Researcher: The target is the transcriptional repressor NrdR from Actinomycetota: MVKRNGVTEPFSRDKVVLGVRRACQGRDVSDDALKRLAQEVEETVRSHGSSQVHANAIGLAILEPLRALDEVAYLRFASVYKSFESAEDFESEIRLMHRRAREEDSAAGS

The starting minibinder is: SSPVVRKAARVIGAARYFLRITKGFIPLQDIKLTKLFIKALKKLRKALRRELKAQGRKSRYIKRLLRAINKLLKRLKKRLKEGEEEQARAAQ

Structure prediction before any mutation:
């Protein structure tokens, strides 16, 4: 019912690629990687069901795949999407990312 | 050490990291963060100057933080101006 004229109607892999490519400016990230990320985002958004899907849901779906792809691009994108209001928000995000990287290294054998 | 000193050290480190990862022209997302860093560093500079005077201390560490903040503010303001000019040209 809500999907007619909803956000899902204008979903575009090309728009996702374009938005993420801006965050990847100056990074060595291939177009194939961006296309794969856009496919993953689309799958995530579709798996959310039909309860409601709009621009915020698409942006949230970009965050995790982008973090796995390139941490710098993630920080640039997250600053806009999480509505950082202070330099401290950015610093906290850096610390969170570094903490996750250490935890992944410590989980040797997984 | 005081909360202001610890916060200043963290924000200085984050600002240095930010400047390193935004080489060259600053994308639109980086312009917002640049402004946030400038705002935060100006507030911290004022707070650190008050702490230095109020305690009557001649802390070398606080003076070092103040020098780092002044250098960062100069770099951030230059990059902001360059980024805003580039963004305006790209929009035409």

Modeller: All structures and binding effects here are computed rather than measured, so they may be mistaken.

Researcher: Does the binder's Leu36→Asn mutant bind more tightly than the starting design?

Modeller: No, predicted binding is weaker. Leu36, on the binder's second helix, rests against target Glu85 and Ser86. With asparagine, no reliable pose emerges, which suggests that a small polar amide cannot replace leucine's packing against this loop. The starting design remains the incumbent.

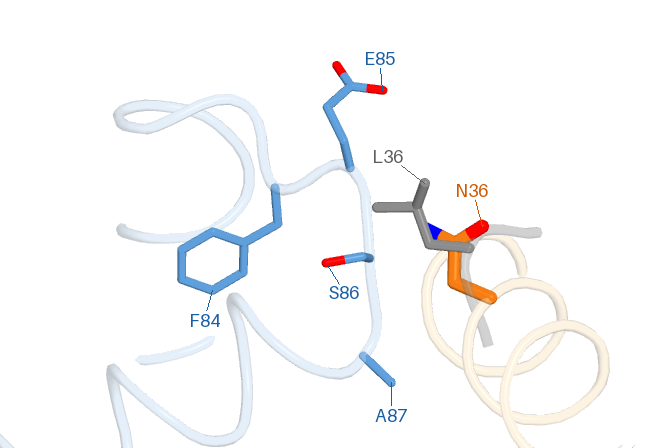
Leu36→Asn near target Phe84, Glu85 and Ser86, with the old side chain gray, the new one orange and target residues blue. Each close-up shows one of several predicted models, with close polar atoms joined by dashes; some don't hold up in repeat predictions, and the text doesn't count them.

Researcher: If we introduce Leu33→Ile, should we expect the binder to improve?

Modeller: Yes, improvement is expected, and this becomes the incumbent. On the second helix, leucine meets target Ser79 and Phe90, while isoleucine keeps only Phe90. Binder Tyr17 also loses target Leu75. The side chain stays hydrophobic beside an aromatic ring, but the contacts don't explain the gain.

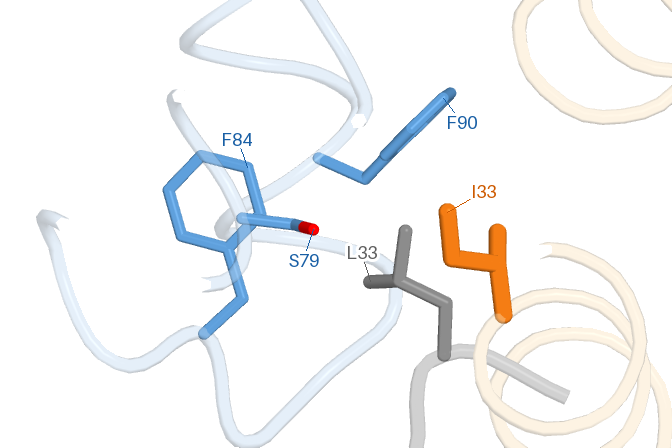
Leu33→Ile beside target Ser79, Phe84 and Phe90.

Researcher: Would Lys7→Glu/Asp30→Glu count as affinity-maturing?

Modeller: No, it erodes predicted affinity. Lys7, on the binder's first helix, forms a salt bridge with target Glu88, and the swap puts two negative charges together instead. Binder position 30 keeps its bridge to target Arg76, so repulsion is the likelier cause, though neither swap is isolated.

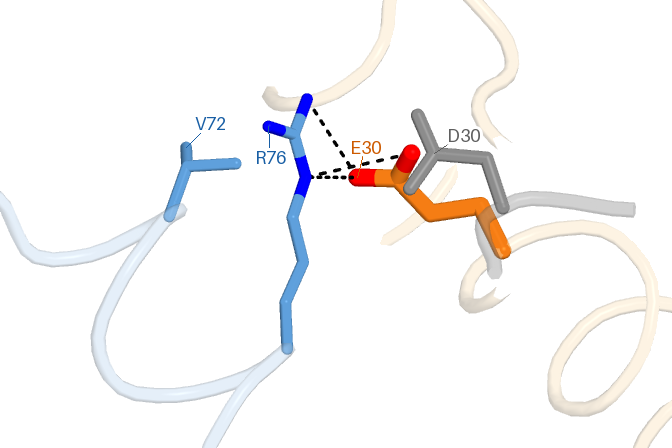
Asp30→Glu with target Val72 and Arg76.

Researcher: Tell me whether Ala14→Met/Leu36→Met/Phe37→Ala improves affinity.

Modeller: No, modelled affinity drops sharply, and the binder's placement becomes uncertain. In the incumbent, these positions touch target Glu91, Glu85 with Ser86, and Ala87 with Phe90, respectively. Crowding at 14 or a cavity at 37 could contribute.

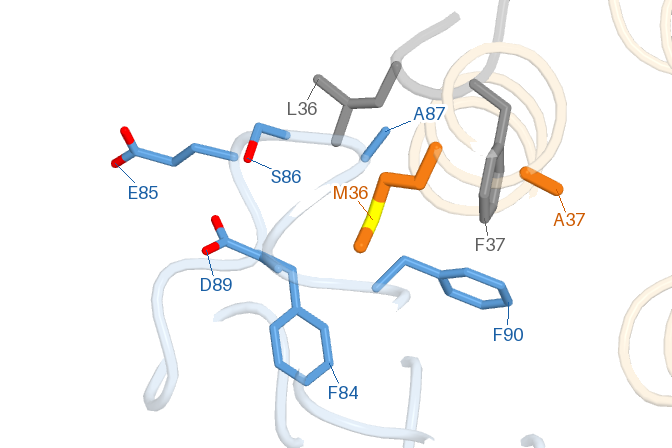
Leu36→Met/Phe37→Ala near target Glu85, Ser86, Ala87 and Phe90.

Researcher: Does Arg10→His/Gln29→Thr/Ile33→Arg bind more tightly than the incumbent?

Modeller: No, computed binding is far weaker, without a dependable pose. Beforehand, binder Arg10 lies against target Glu91, binder Gln29 hydrogen-bonds to target Ser79, and binder Ile33 meets target Phe90. Burying a long, charged arginine at 33 may be costly, but all three swaps are suspects.

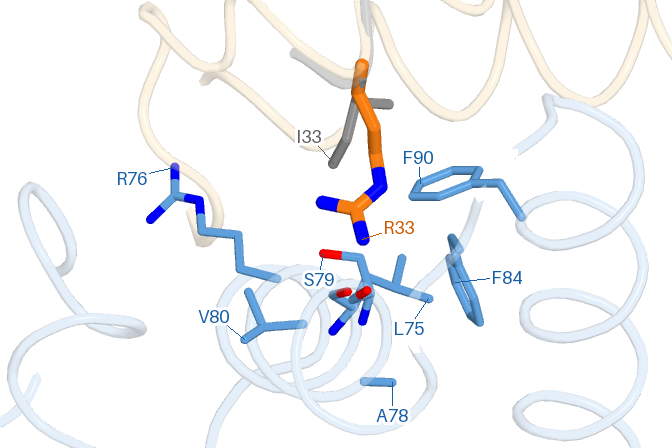
Ile33→Arg, laid onto the incumbent's pose, among target Leu75, Ser79, Phe84 and Phe90.

Researcher: Should we expect an improvement from Phe37→Leu?

Modeller: No, expect no meaningful change. This second-helix position keeps target Phe90 but gives up Ala87. Contacts appear elsewhere, including a hydrogen bond from binder Lys32 to the backbone of target Ser79. The ring seems dispensable, though the incumbent retains it.

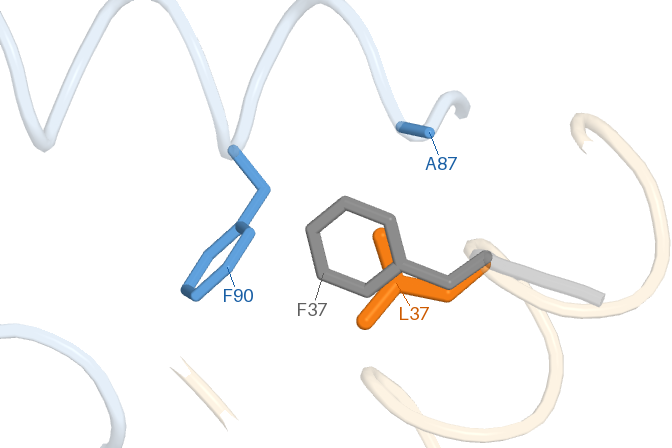
Phe37→Leu beside target Ala87 and Phe90.

Researcher: Would Ala14→Arg/Gln29→Arg/Ala40→Arg mature affinity?

Modeller: No, predicted affinity erodes badly, and no convincing complex forms. The binder's two alanines sit by target Glu91 and Ala87, where arginines may lack room. Binder Gln29 lies against target Arg76, so a positive charge there could be repelled. These effects can't be separated.

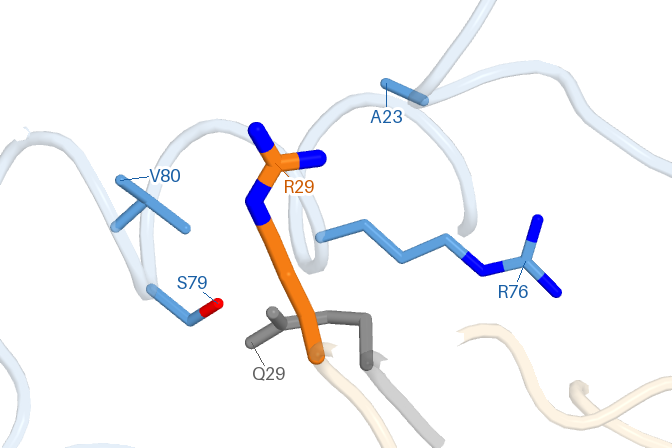
Gln29→Arg near target Arg76, Ser79 and Val80.

Researcher: Does Ala14→Phe/Ile33→Glu/Leu36→Val improve affinity?

Modeller: No, computed affinity falls steeply, leaving no trustworthy contacts to inspect. The swaps add bulk by target Glu91, put a charge by Phe90 and shorten the side chain reaching Glu85 and Ser86. Any of these might spoil the fit.

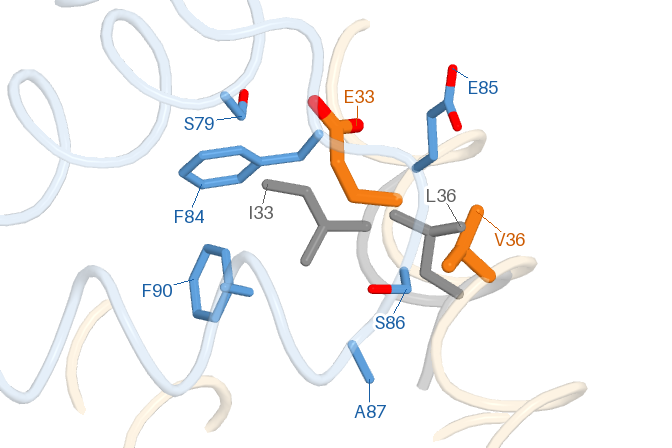
Ile33→Glu/Leu36→Val, laid onto the incumbent's pose, near target Phe84, Glu85, Ser86 and Phe90.

Researcher: Is Val11→Arg/Gln29→Trp/Phe37→Tyr a tighter binder?

Modeller: No, predicted binding is essentially unchanged, so the incumbent stays. Binder Val11 only grazes the target, whereas arginine forms a salt bridge with target Glu91. The tyrosine hydrogen-bonds to that same glutamate. However, the tryptophan loses the hydrogen bond to target Ser79, and binder Lys7 and Arg10 lose packing. Gains and losses may cancel.

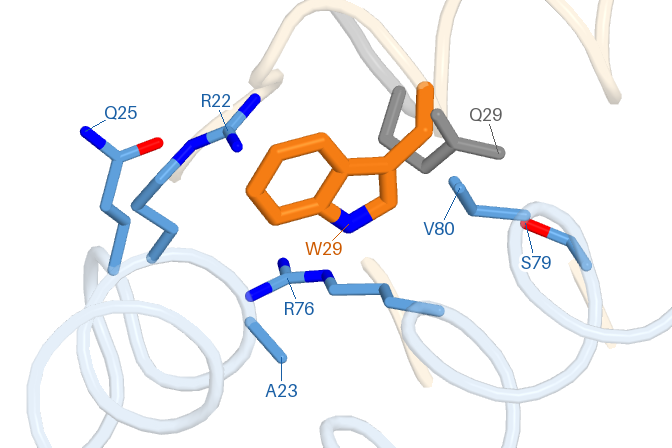
Gln29→Trp among target Arg22, Gln25, Arg76 and Ser79.

Researcher: If we introduce Ile26→Thr/Phe37→Ile, should the binder improve?

Modeller: No, expect a decline. Isoleucine at 37 loses target Phe90 and only brushes Ala87. The threonine, at a loop position with no steady contact before, skims target Arg22. Contacts around target Arg76 rearrange, and its salt bridge with binder Asp30 disappears. Either site could be responsible.

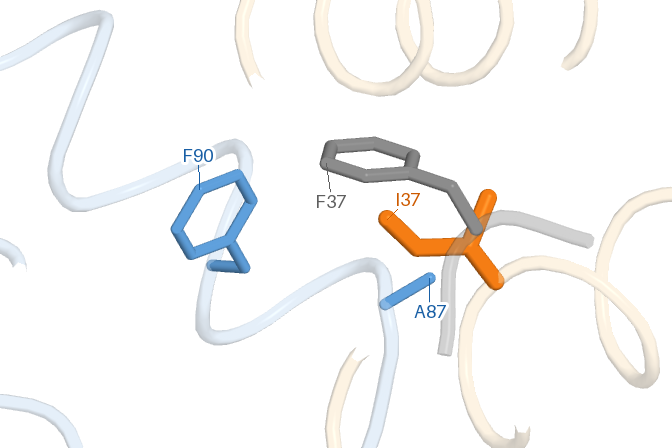
Phe37→Ile with target Ala87 and Phe90.

Researcher: Is Ala14→Gly/Tyr17→Met/Ile21→Thr an affinity-maturing change?

Modeller: No, it greatly erodes modelled affinity and leaves the pose unresolved. All three sit on the first helix. Binder Tyr17 hydrogen-bonds to target Glu71 and His98 and lies against Ile94 and Met97, while binder Ile21 meets target Val72. Methionine lacks the ring and hydroxyl, and glycine may loosen the helix, but no single swap can be blamed.

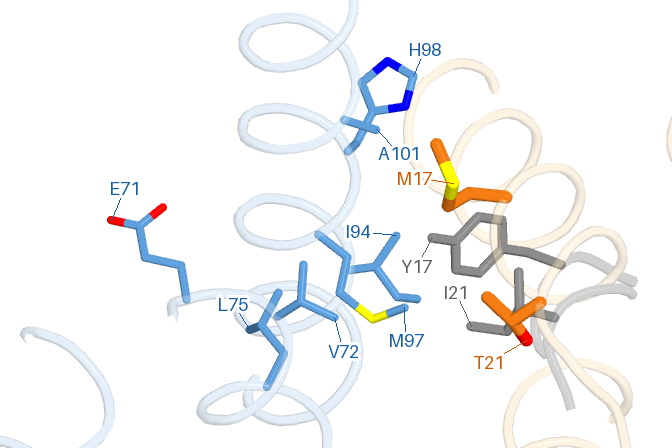
Tyr17→Met/Ile21→Thr near target Glu71, Val72, Ile94 and His98.

Researcher: Tell me whether Val11→Met/Phe18→Met/Phe37→Tyr raises affinity.

Modeller: No, predicted affinity drops. Binder Met11 makes fuller contact than valine, and the tyrosine keeps target Ala87 and Phe90. Binder position 18, on the first helix, shifts from target Phe90 to Leu75 and Ile94. Losing that aromatic pairing may outweigh the added contacts.

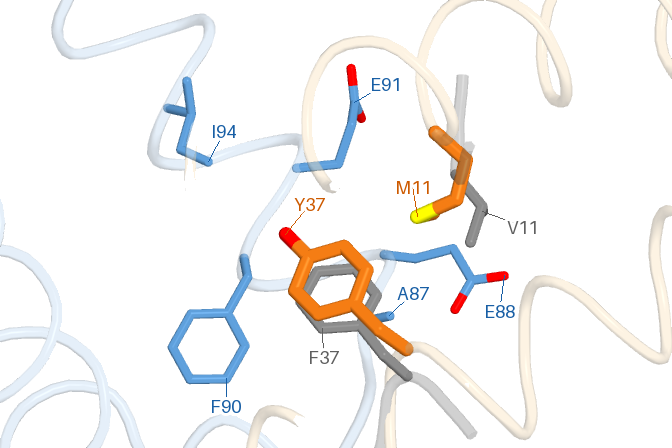
Phe37→Tyr/Val11→Met beside target Ala87, Glu88, Phe90 and Glu91.

Researcher: Does Lys7→Val/Phe18→Gln bind more tightly?

Modeller: No, binding is predicted to be much weaker, with no credible placement. Valine cannot reproduce lysine's salt bridge to target Glu88, and glutamine puts a polar group where a ring meets target Phe90. Both losses plausibly matter.

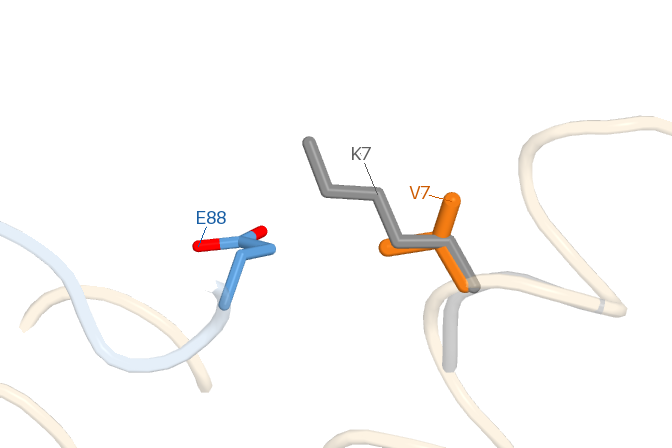
Lys7→Val, laid onto the incumbent's pose, beside target Glu88.

Researcher: Should we expect Ile26→Glu to improve the binder?

Modeller: No, expect it to decline. This loop isoleucine has no steady target contact, yet the mutant's pose is uncertain. Direct contacts don't explain the result.

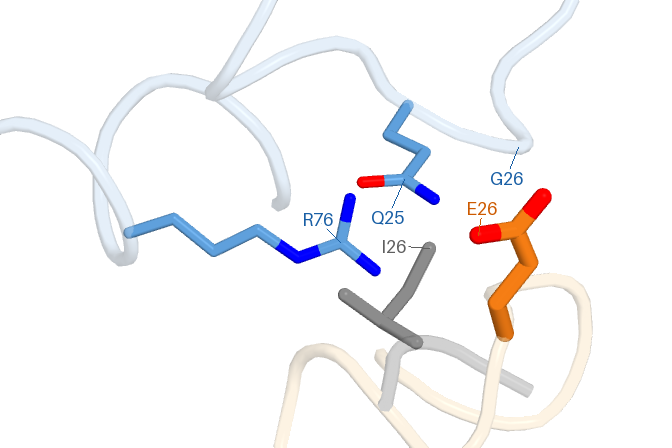
Ile26→Glu, laid onto the incumbent's pose, near target Gln25, Gly26 and Arg76.

Researcher: Would Ile21→Thr/Phe25→Thr/Glu86→Gln mature affinity?

Modeller: Yes, predicted affinity matures substantially, and all three swaps enter the incumbent. Binder position 21 trades packing against target Val72 for a backbone hydrogen bond with target Arg27. Loop position 25, previously without a steady contact, now grazes target Gly26 and Arg76, and binder Tyr17 regains target Leu75 while losing Met97. Position 86, on the binder's third helix, has no steady contact either way. The new hydrogen bond may help, but the credit belongs to the set.

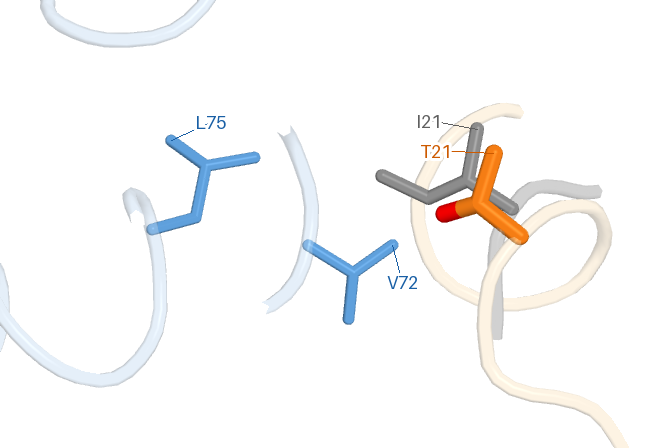
Ile21→Thr with target Val72 and Leu75.

Researcher: Does Phe37→Leu/Ala40→Gly improve on that affinity?

Modeller: Yes, computed affinity improves, making this the incumbent. Leucine keeps both target Ala87 and Phe90, the glycine one turn along lightly touches Ala87, and binder Ala14 gains target Phe90. Smaller side chains may let the helices settle closer. Phe37→Leu alone is neutral in the earlier background, so the difference could come from glycine, the pairing or the intervening swaps.

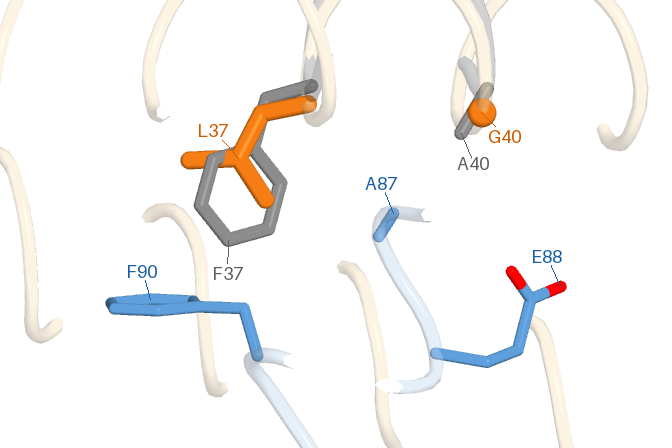
Phe37→Leu/Ala40→Gly near target Ala87, Glu88 and Phe90.

Researcher: Does Ile33→Thr bind more tightly than the incumbent?

Modeller: No, modelled binding is about the same, and isoleucine stays. Threonine loses target Ser79 but keeps Phe90. Both side chains branch near the backbone, so shape may matter more here than being entirely nonpolar.

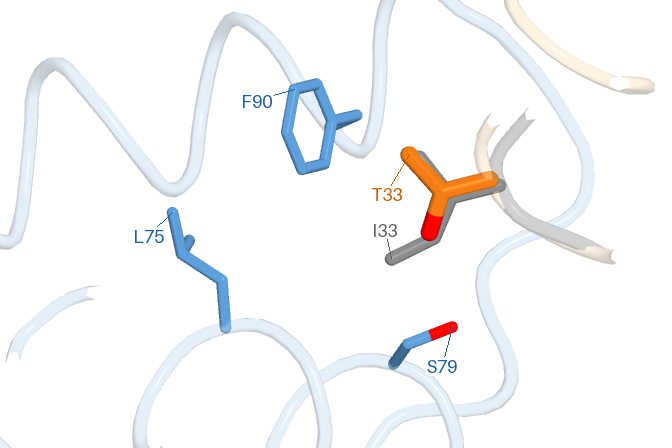
Ile33→Thr beside target Leu75, Ser79 and Phe90.

Researcher: If we introduce Val11→Trp, should we expect improvement?

Modeller: No, expect a large decline. Valine, on the first helix, scarcely reaches target Ala87 and Glu91. Tryptophan presses against target Ala87, Phe90 and Ile94 and hydrogen-bonds to Glu91. Meanwhile, binder Lys7 and Ala14 lose packing with target Glu88 and Glu91, and binder Tyr17 loses its hydrogen bond to target Glu71. The bulky ring apparently gains contacts at its neighbours' expense.

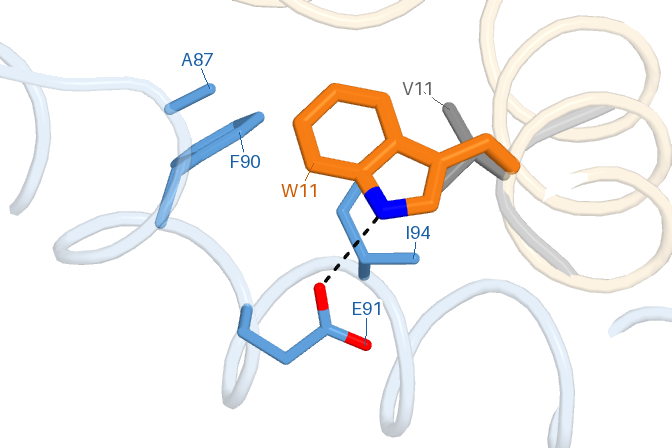
Val11→Trp, with the old binder laid onto the new pose, among target Ala87, Phe90, Glu91 and Ile94.

Researcher: Would Arg10→Lys/Asp30→Tyr count as affinity-maturing?

Modeller: No, predicted affinity erodes. Lysine, like arginine, touches target Glu91 and sits near the like charge of Arg95. Tyrosine, on the second helix, lies against target Arg76, Ser79 and Val80 but sacrifices the salt bridge to Arg76. Binder Tyr17 and Thr21 also lose their hydrogen bonds. Added packing seems not to repay those polar losses, though neither swap is isolated.

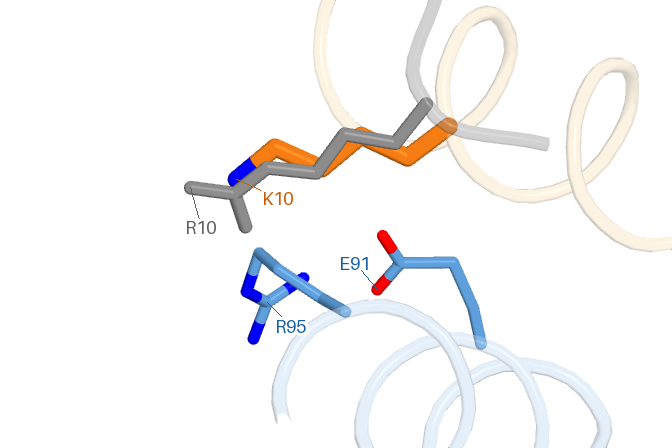
Arg10→Lys near target Glu91 and Arg95.

Researcher: Which design is best overall?

Modeller: The incumbent carrying Ile21→Thr/Phe25→Thr/Leu33→Ile/Phe37→Leu/Ala40→Gly/Glu86→Gln. It is predicted to bind far better than the start, with a confidently modelled interface. Its sequence is: SSPVVRKAARVIGAARYFLRTTKGTIPLQDIKITKLLIKGLKKLRKALRRELKAQGRKSRYIKRLLRAINKLLKRLKKRLKEGEEQQARAAQ

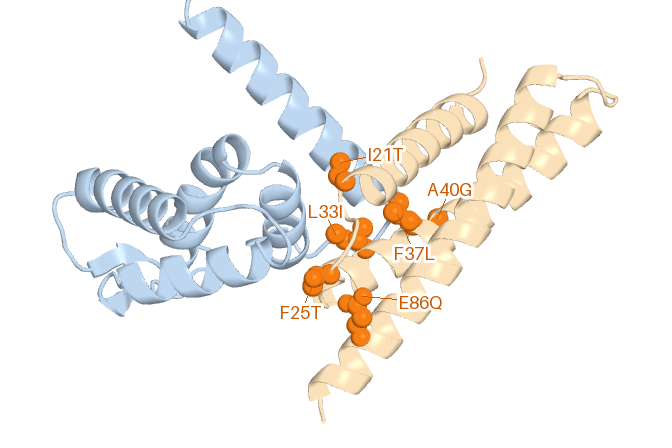
The whole final complex, with the target pale blue, the binder pale orange and side chains that differ from the start as orange spheres.

Researcher: What does this target want from a binder?

Modeller: The predictions favor a hydrophobic cluster around target Phe90, made from binder Ala14, Phe18, Ile33 and Leu37. Position 33 accepts isoleucine or threonine, and 37 accepts leucine or phenylalanine. A small residue at 14 and an aromatic one at 18 look safest, although that evidence comes from combined swaps. Binder Leu36 supplies nonpolar packing against the target loop from Phe84 to Ser86.

Around that cluster, they favor matched polar partners: binder Asp30 for target Arg76, binder Tyr17 for target Glu71, with its ring against Leu75 and Ile94, and binder Lys7 near target Glu88. Binder Thr21, with its backbone hydrogen bond to target Arg27, is favored together with its companion swaps.

They argue against asparagine at binder position 36, glutamate at 26 and tryptophan at 11, and more tentatively against charge at 33, an acid at 7 or losing the acid at 30. Extra bulk that adds contacts while displacing existing salt bridges and hydrogen bonds brings no predicted benefit.